User: The target is the Co2+/Mg2+ efflux protein ApaG from Oceanospirillum.

Target sequence: MTELTSPTTPEQPENVADLIAVSVEPRFIKAESSADKAQHVFSYRVTIKNGHASTVQVLGRYWKITDGNGSEEEVSGKGVVGEQPVIPSGEQYVYTSGAVFPTPIGFMQGHLELLDVDKGETFKVLVPTFRLAMPSILQ

Starting nanobody: QLQLVESGGGLVQAGGSMRLSCAASGSISPSFEGWHRQAPGKQRELVAAIFFSITFYDDSVKGRFTISRDNTKNTVYLQMNSLKVEDTAVYYCAREYVGGGQRYYWGQGTQVTVSS

In silico complex, binder last:
Amino acid sequence: MTELTSPTTPEQPENVADLIAVSVEPRFIKAESSADKAQHVFSYRVTIKNGHASTVQVLGRYWKITDGNGSEEEVSGKGVVGEQPVIPSGEQYVYTSGAVFPTPIGFMQGHLELLDVDKGETFKVLVPTFRLAMPSILQ
Amino acid sequence: QLQLVESGGGLVQAGGSMRLSCAASGSISPSFEGWHRQAPGKQRELVAAIFFSITFYDDSVKGRFTISRDNTKNTVYLQMNSLKVEDTAVYYCAREYVGGGQRYYWGQGTQVTVSS
Repeated sequence: MTELTSPTTPEQPENVADLIAVSVEPRFIKAESSADKAQHVFSYRVTIKNGHASTVQVLGRYWKITDGNGSEEEVSGKGVVGEQPVIPSGEQYVYTSGAVFPTPIGFMQGHLELLDVDKGETFKVLVPTFRLAMPSILQ
Repeated sequence: QLQLVESGGGLVQAGGSMRLSCAASGSISPSFEGWHRQAPGKQRELVAAIFFSITFYDDSVKGRFTISRDNTKNTVYLQMNSLKVEDTAVYYCAREYVGGGQRYYWGQGTQVTVSS
């Protein structure tokens, strides 16, 4: 019986990904959008908070992007905004990127791939589906 | 294949100004465009970015650097004012297509050296 290692703190998550908090704040860019051109421009600000005891490094991302017609695209690659930021325990990284849809509403979902720098192990952090919508369509 | 060529780097005294240019060989819209830098012994970092009318700056350069774009010349600029020795680095421009087929294109880099 070697299961004596429970910490004195509250129960630790079973998945290290649960210690990484990812939030996304989309914004419609009216001045760059035109319904006549089927062009709806959005930015989205991503905040990655490291609640893990280890330092982590963002290695890459995967996005599935779905427009209002149900058309899907996938984006994956190294880094975020061209960088692989190192995030010490208790700190965060914030970046902004963009999306363009032919429809006034669209959806994104996917994951970030991270490295636990202390253990040398990679893991994924899921990003639940979020909506990008022109404000007037929400009436 | 898209090519990005930086220019405008060189030696400048602290407190001085310099403008970097990044000329692209082809039209790439819509795109996320940025300037990155790598100082000796440090990891590369994003310094400034532009997407349509929205700009983003690292806190260390906010208020001193301005990113801009001239679509008629297919060129992105970085105006650097009030330069500090700590701004010494190789500066790279980069572009990412927004939309299908993710690609991130890099320039070759241009050295900026700020002397006191």

Expert: All structures and outcomes here are computed predictions, and experiments might show something different.

User: Binder F52, in CDR2, rests against target E32, V41 and V100. What does F52→S do?

Expert: Predicted affinity falls. Serine keeps only the E32 contact, and the nanobody shifts position. The ring probably helps seat the binder by covering the two nonpolar valines. The starting design remains the reference.

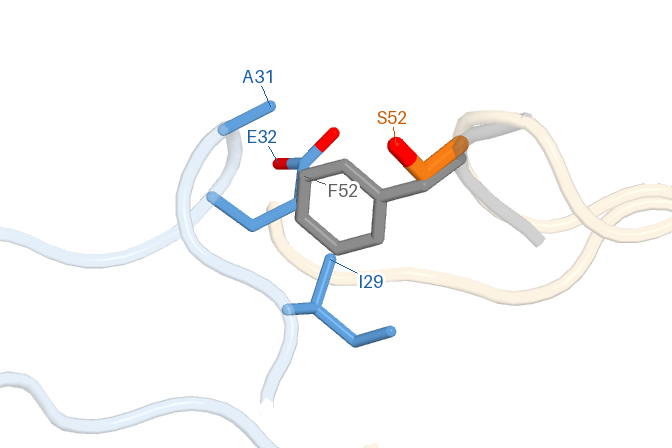
F52→S near target I29, A31 and E32, with the old binder superimposed on the new pose, the old side chain gray, the new one orange and target residues blue. Throughout, dashed lines are the polar contacts of just the one model drawn; a bond that most other predictions lack is treated as absent in the text.

User: Next to it, binder S53 hydrogen-bonds to target E32 through both backbone and side chain. What about F52→V/S53→L?

Expert: This variant comes out far behind in the prediction, with no reliable binding geometry. Losing both ring and hydroxyl may undo the hold around E32, though their shares cannot be separated here.

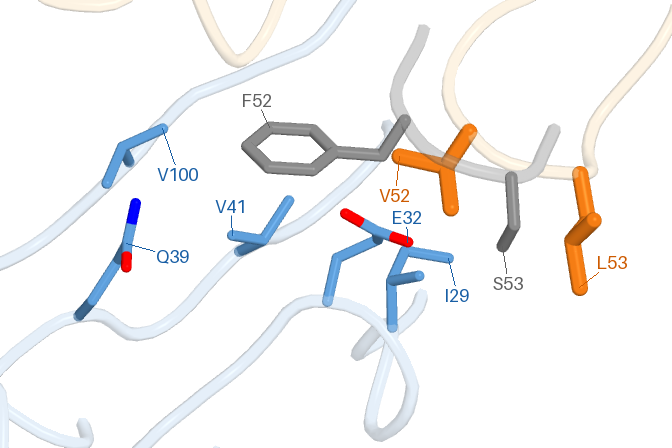
F52→V/S53→L beside target I29, E32, Q39, V41 and V100.

User: And F52→G, removing the side chain that meets target E32 and the valines?

Expert: It is predicted to bind far worse. Glycine only grazes E32, binder S53 loses a hydrogen bond to that residue, and the salt bridge from binder E96 to target R61 disappears. The disturbance seems to spread beyond CDR2.

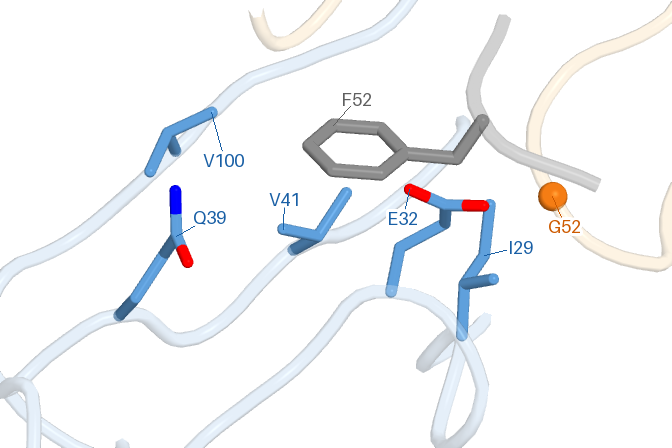
F52→G with target I29, E32, Q39, V41 and V100.

User: In CDR3, binder V98 lightly touches target G98 and A99. How does V98→I fare?

Expert: Predicted affinity rises, making this the reference. Isoleucine also brushes target V100, so its extra carbon may add some nonpolar coverage.

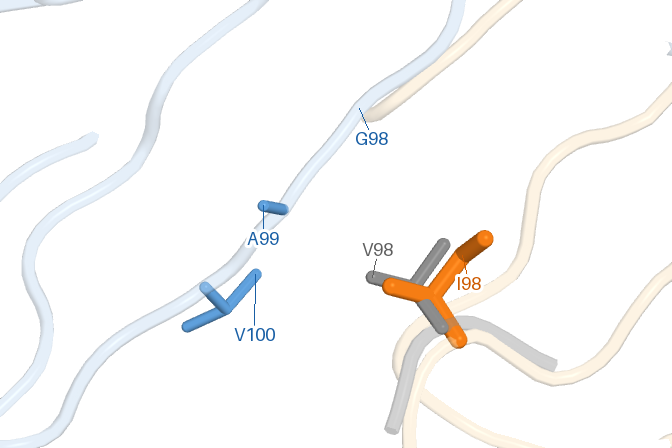
V98→I beside target G98, A99 and V100.

User: Binder F52 now meets target Q39 too, while binder G101 skims target E74 and V75. What about F52→G/G101→I?

Expert: The pair is predicted to be very damaging, and no dependable pose emerges. F52→G was already costly alone, so this says little about G101→I.

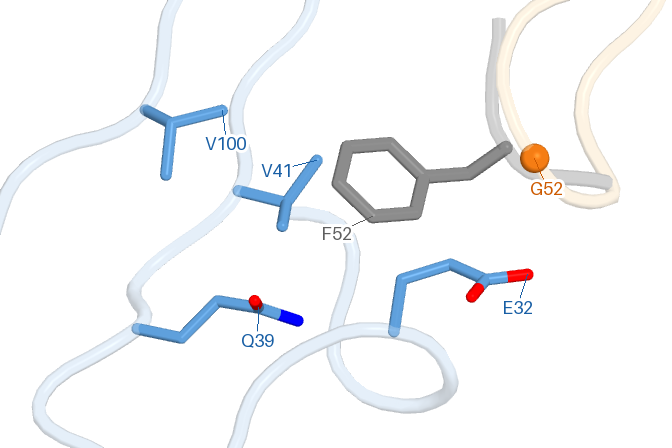
F52→G superimposed on the earlier pose, with target E32, Q39, V41 and V100.

User: Binder F32, in CDR1, lies against target V81, T96 and S97, and binder E96 pairs with target R61. What does F32→M/E96→P do?

Expert: The modelled interface deteriorates sharply. Methionine retains only S97, and proline makes no lasting contact. Reduced packing, the lost salt bridge or proline's constraint on the CDR3 backbone could each contribute.

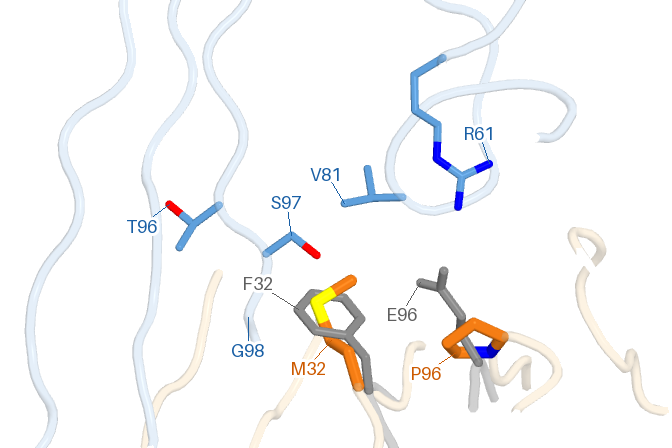
F32→M/E96→P with target R61, V81, T96, S97 and G98.

User: Binder S29, in CDR1, has no stable partner, and F56, in CDR2, leans on target T96. What about S29→F/F56→S?

Expert: It comes out ahead in the prediction, and both mutations join V98→I in the reference. F29 just reaches target Q39, while S56 gives up the T96 contact. These contacts do not explain the gain, and neither mutation can be credited alone.

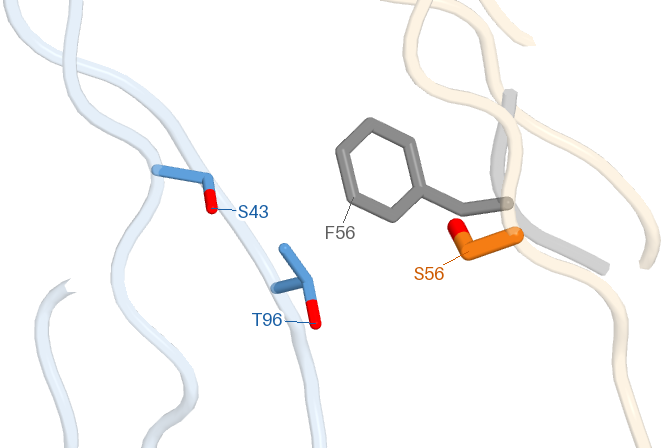
F56→S near target S43 and T96.

User: Binder F51, in CDR2, sits against target V41 and G98. What happens with F51→Y?

Expert: Predicted affinity falls steeply, and the binder cannot be placed with confidence. Tyrosine adds only a hydroxyl, which may be costly to bury at this largely nonpolar contact.

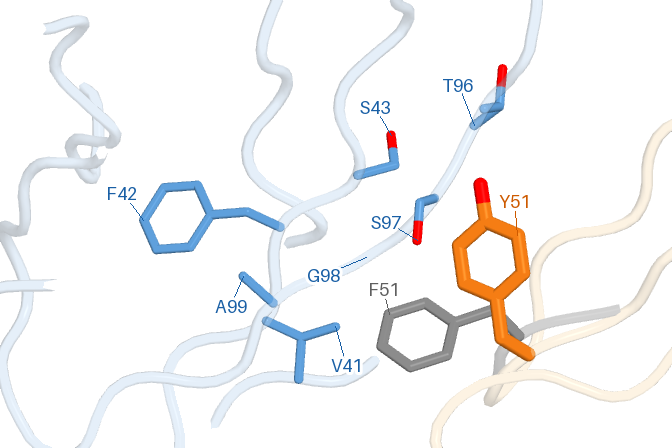
F51→Y superimposed on the earlier pose, near target V41, S43, G98 and A99.

User: Binder Q102, in CDR3, hydrogen-bonds to target R61 and touches V75. How about F51→L/Q102→G?

Expert: This variant is predicted to bind much worse. Leucine meets target S43, S97 and G98 but leaves V41, and glycine scarcely reaches R61 and V75. Both sites plausibly suffer from the smaller side chains.

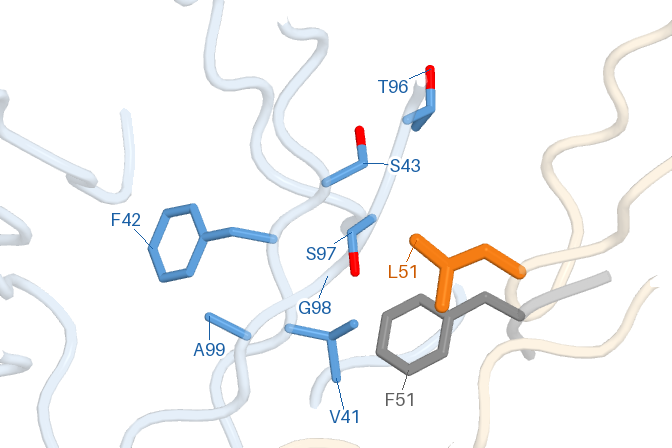
F51→L near target V41, S43, S97 and G98.

User: What does F52→M do where the ring covers target E32, V41 and V100?

Expert: The modelled interface deteriorates greatly. Methionine keeps E32 and V41 but misses V100, suggesting that a flexible hydrophobic chain cannot replace a broad, rigid ring.

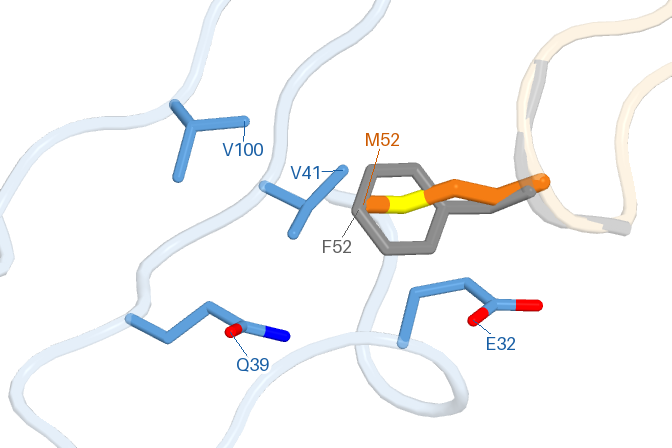
F52→M with target E32, Q39, V41 and V100.

User: And F52→H/G99→E, changing that ring along with a CDR3 glycine that grazes target E73?

Expert: It lands far behind in the prediction. Histidine also holds E32 and V41 without V100, and binder E99 finds no steady partner. Histidine may be too small and polar, and glutamate could be repelled by E73.

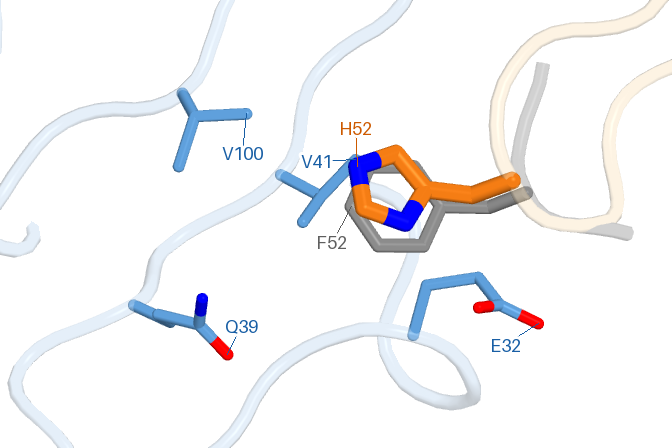
F52→H beside target E32, Q39, V41 and V100.

User: Binder I98 makes light contact with target G98 and A99. What about I98→W?

Expert: It is predicted to bind worse, so isoleucine stays. Tryptophan only skims target Y44, S97 and G98, and binder R44 loses its packing against target E83. The added bulk apparently finds no snug place.

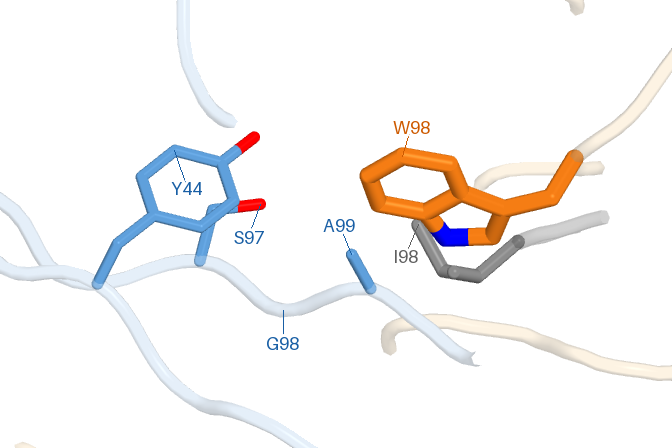
I98→W with target Y44, S97, G98 and A99.

User: Binder Y104, in CDR3, covers target loop residues V81 and G82. How does F51→Y/Y104→N fare?

Expert: Predicted affinity falls a long way. Y51 keeps target V41 and G98 and hydrogen-bonds to the A99 backbone, but binder F52 loses target V100. N104 leaves V81 and G82 and merely brushes target K78. The new bond seems unable to offset these losses.

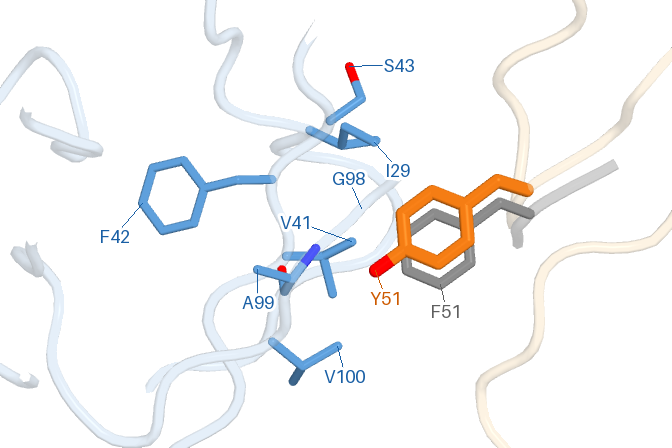
F51→Y near target V41, G98, A99 and V100.

User: What about F51→L alone, at the contact with target V41 and G98?

Expert: It is predicted to be highly damaging. Leucine trades both partners for target S43, and binder Q102 loses its bond to target R61. Phenylalanine's shape probably matters as well as its hydrophobicity.

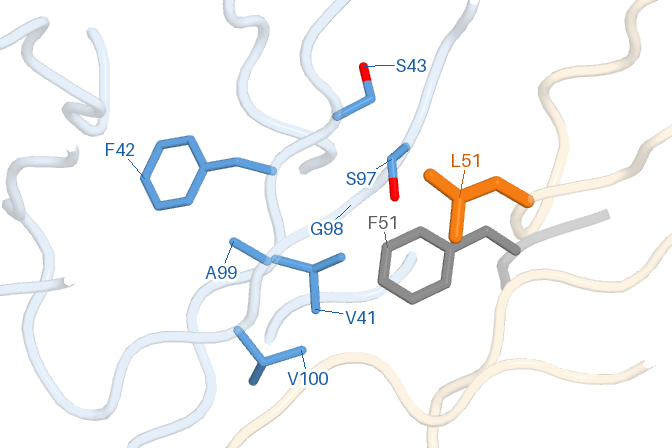
F51→L beside target V41, S43, G98 and V100.

User: And F52→V alone, facing target E32, V41 and V100?

Expert: It comes out far behind in the prediction. Valine touches target I29 and E32 but neither V41 nor V100, and binder S53 loses both hydrogen bonds to E32. The ring may therefore help position its neighbour.

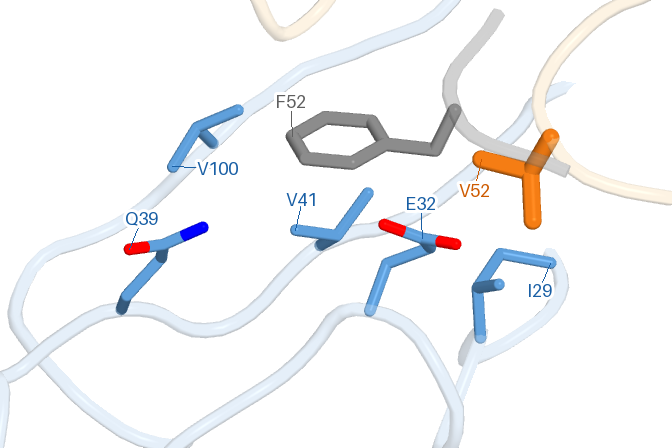
F52→V with target I29, E32, Q39, V41 and V100.

User: What does I98→H/Y104→L do, with the isoleucine near target G98 and A99 and the tyrosine on target V81 and G82?

Expert: The modelled interface deteriorates severely. Histidine settles against target V75, while leucine keeps only a faint touch on G82. Uncovering that loop is a plausible cause, though histidine may share responsibility.

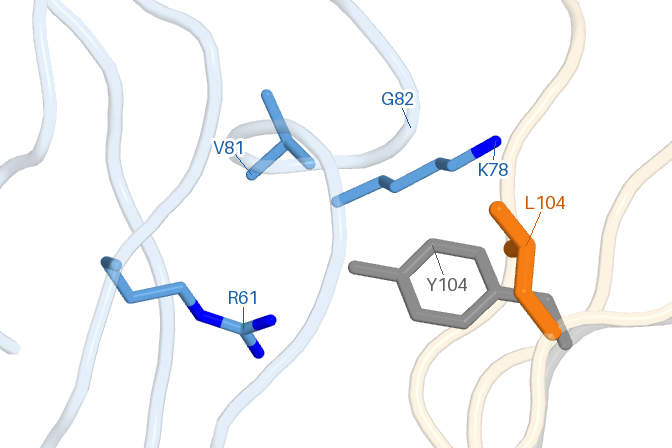
Y104→L near target R61, K78, V81 and G82.

User: How about F52→P/Y104→W, replacing the rings on the target's V41 patch and V81 loop?

Expert: The variant is predicted to bind far worse, with no trustworthy pose to inspect. Given the other replacements of F52, proline could account for this, leaving tryptophan's effect unknown.

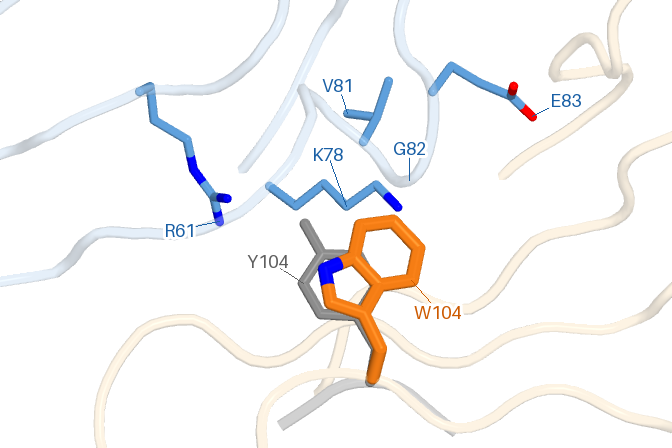
Y104→W superimposed on the earlier pose, near target R61, K78, V81, G82 and E83.

User: Binder Q102 bonds to target R61 and rests on V75. What does Q102→R do?

Expert: It is predicted to be advantageous and becomes the reference. Arginine keeps V75 and exchanges the R61 bond for hydrogen bonds to target S97 and the G98 backbone. Its longer reach and multiple donors likely suit that strand.

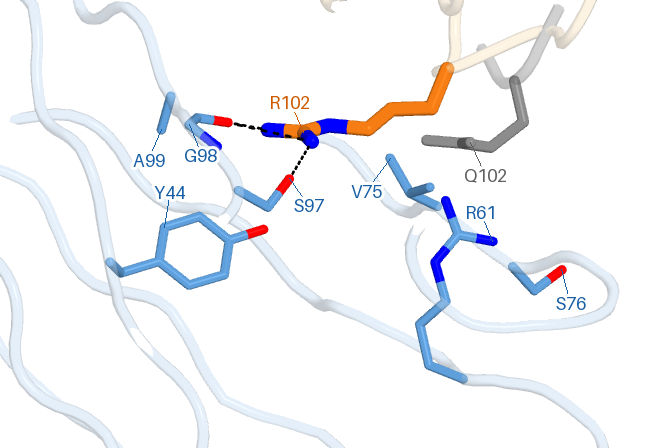
Q102→R with target R61, V75, S97 and G98.

User: Which design ranks highest overall?

Expert: The one carrying S29→F/F56→S/V98→I/Q102→R comes out far ahead of the start in the prediction, with a confidently modelled interface.

Its sequence: QLQLVESGGGLVQAGGSMRLSCAASGSIFPSFEGWHRQAPGKQRELVAAIFFSITSYDDSVKGRFTISRDNTKNTVYLQMNSLKVEDTAVYYCAREYIGGGRRYYWGQGTQVTVSS

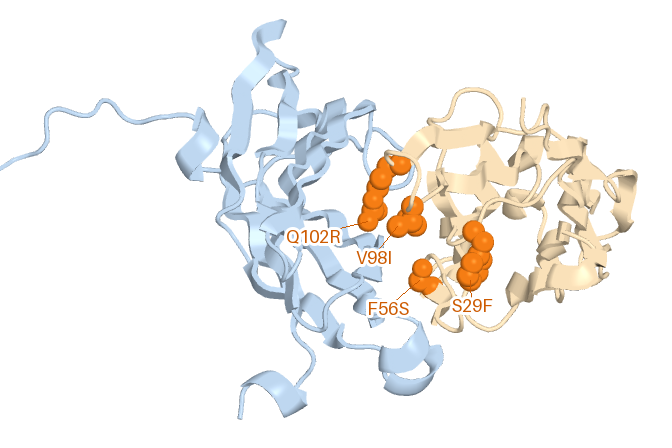
The whole final complex, with the target pale blue, the binder pale orange and side chains that differ from the start as orange spheres.

User: What does this target want from a binder?

Expert: The predictions favor phenylalanine at binder positions 51 and 52, together covering target V41, G98 and V100, with binder S53 hydrogen-bonding to E32 on a target helix. In CDR3, they favor a medium-sized hydrophobic isoleucine at 98 and a long hydrogen-bond donor, arginine, at 102. Binder F29 and S56 are supported only as a pair.

The best model also keeps binder F32 and Y104 against target V81, and the salt bridge from binder E96 to target R61, though these residues were changed only in combinations. Binder framework residues H36 and R44 engage target E83, while L46 and W106 pack against the same loop; none of these was varied.

Above all, the predictions argue against replacing either ring at 51 or 52, even with another hydrophobic or aromatic side chain. They also disfavor bulky tryptophan at 98 and, less certainly, smaller residues at 104.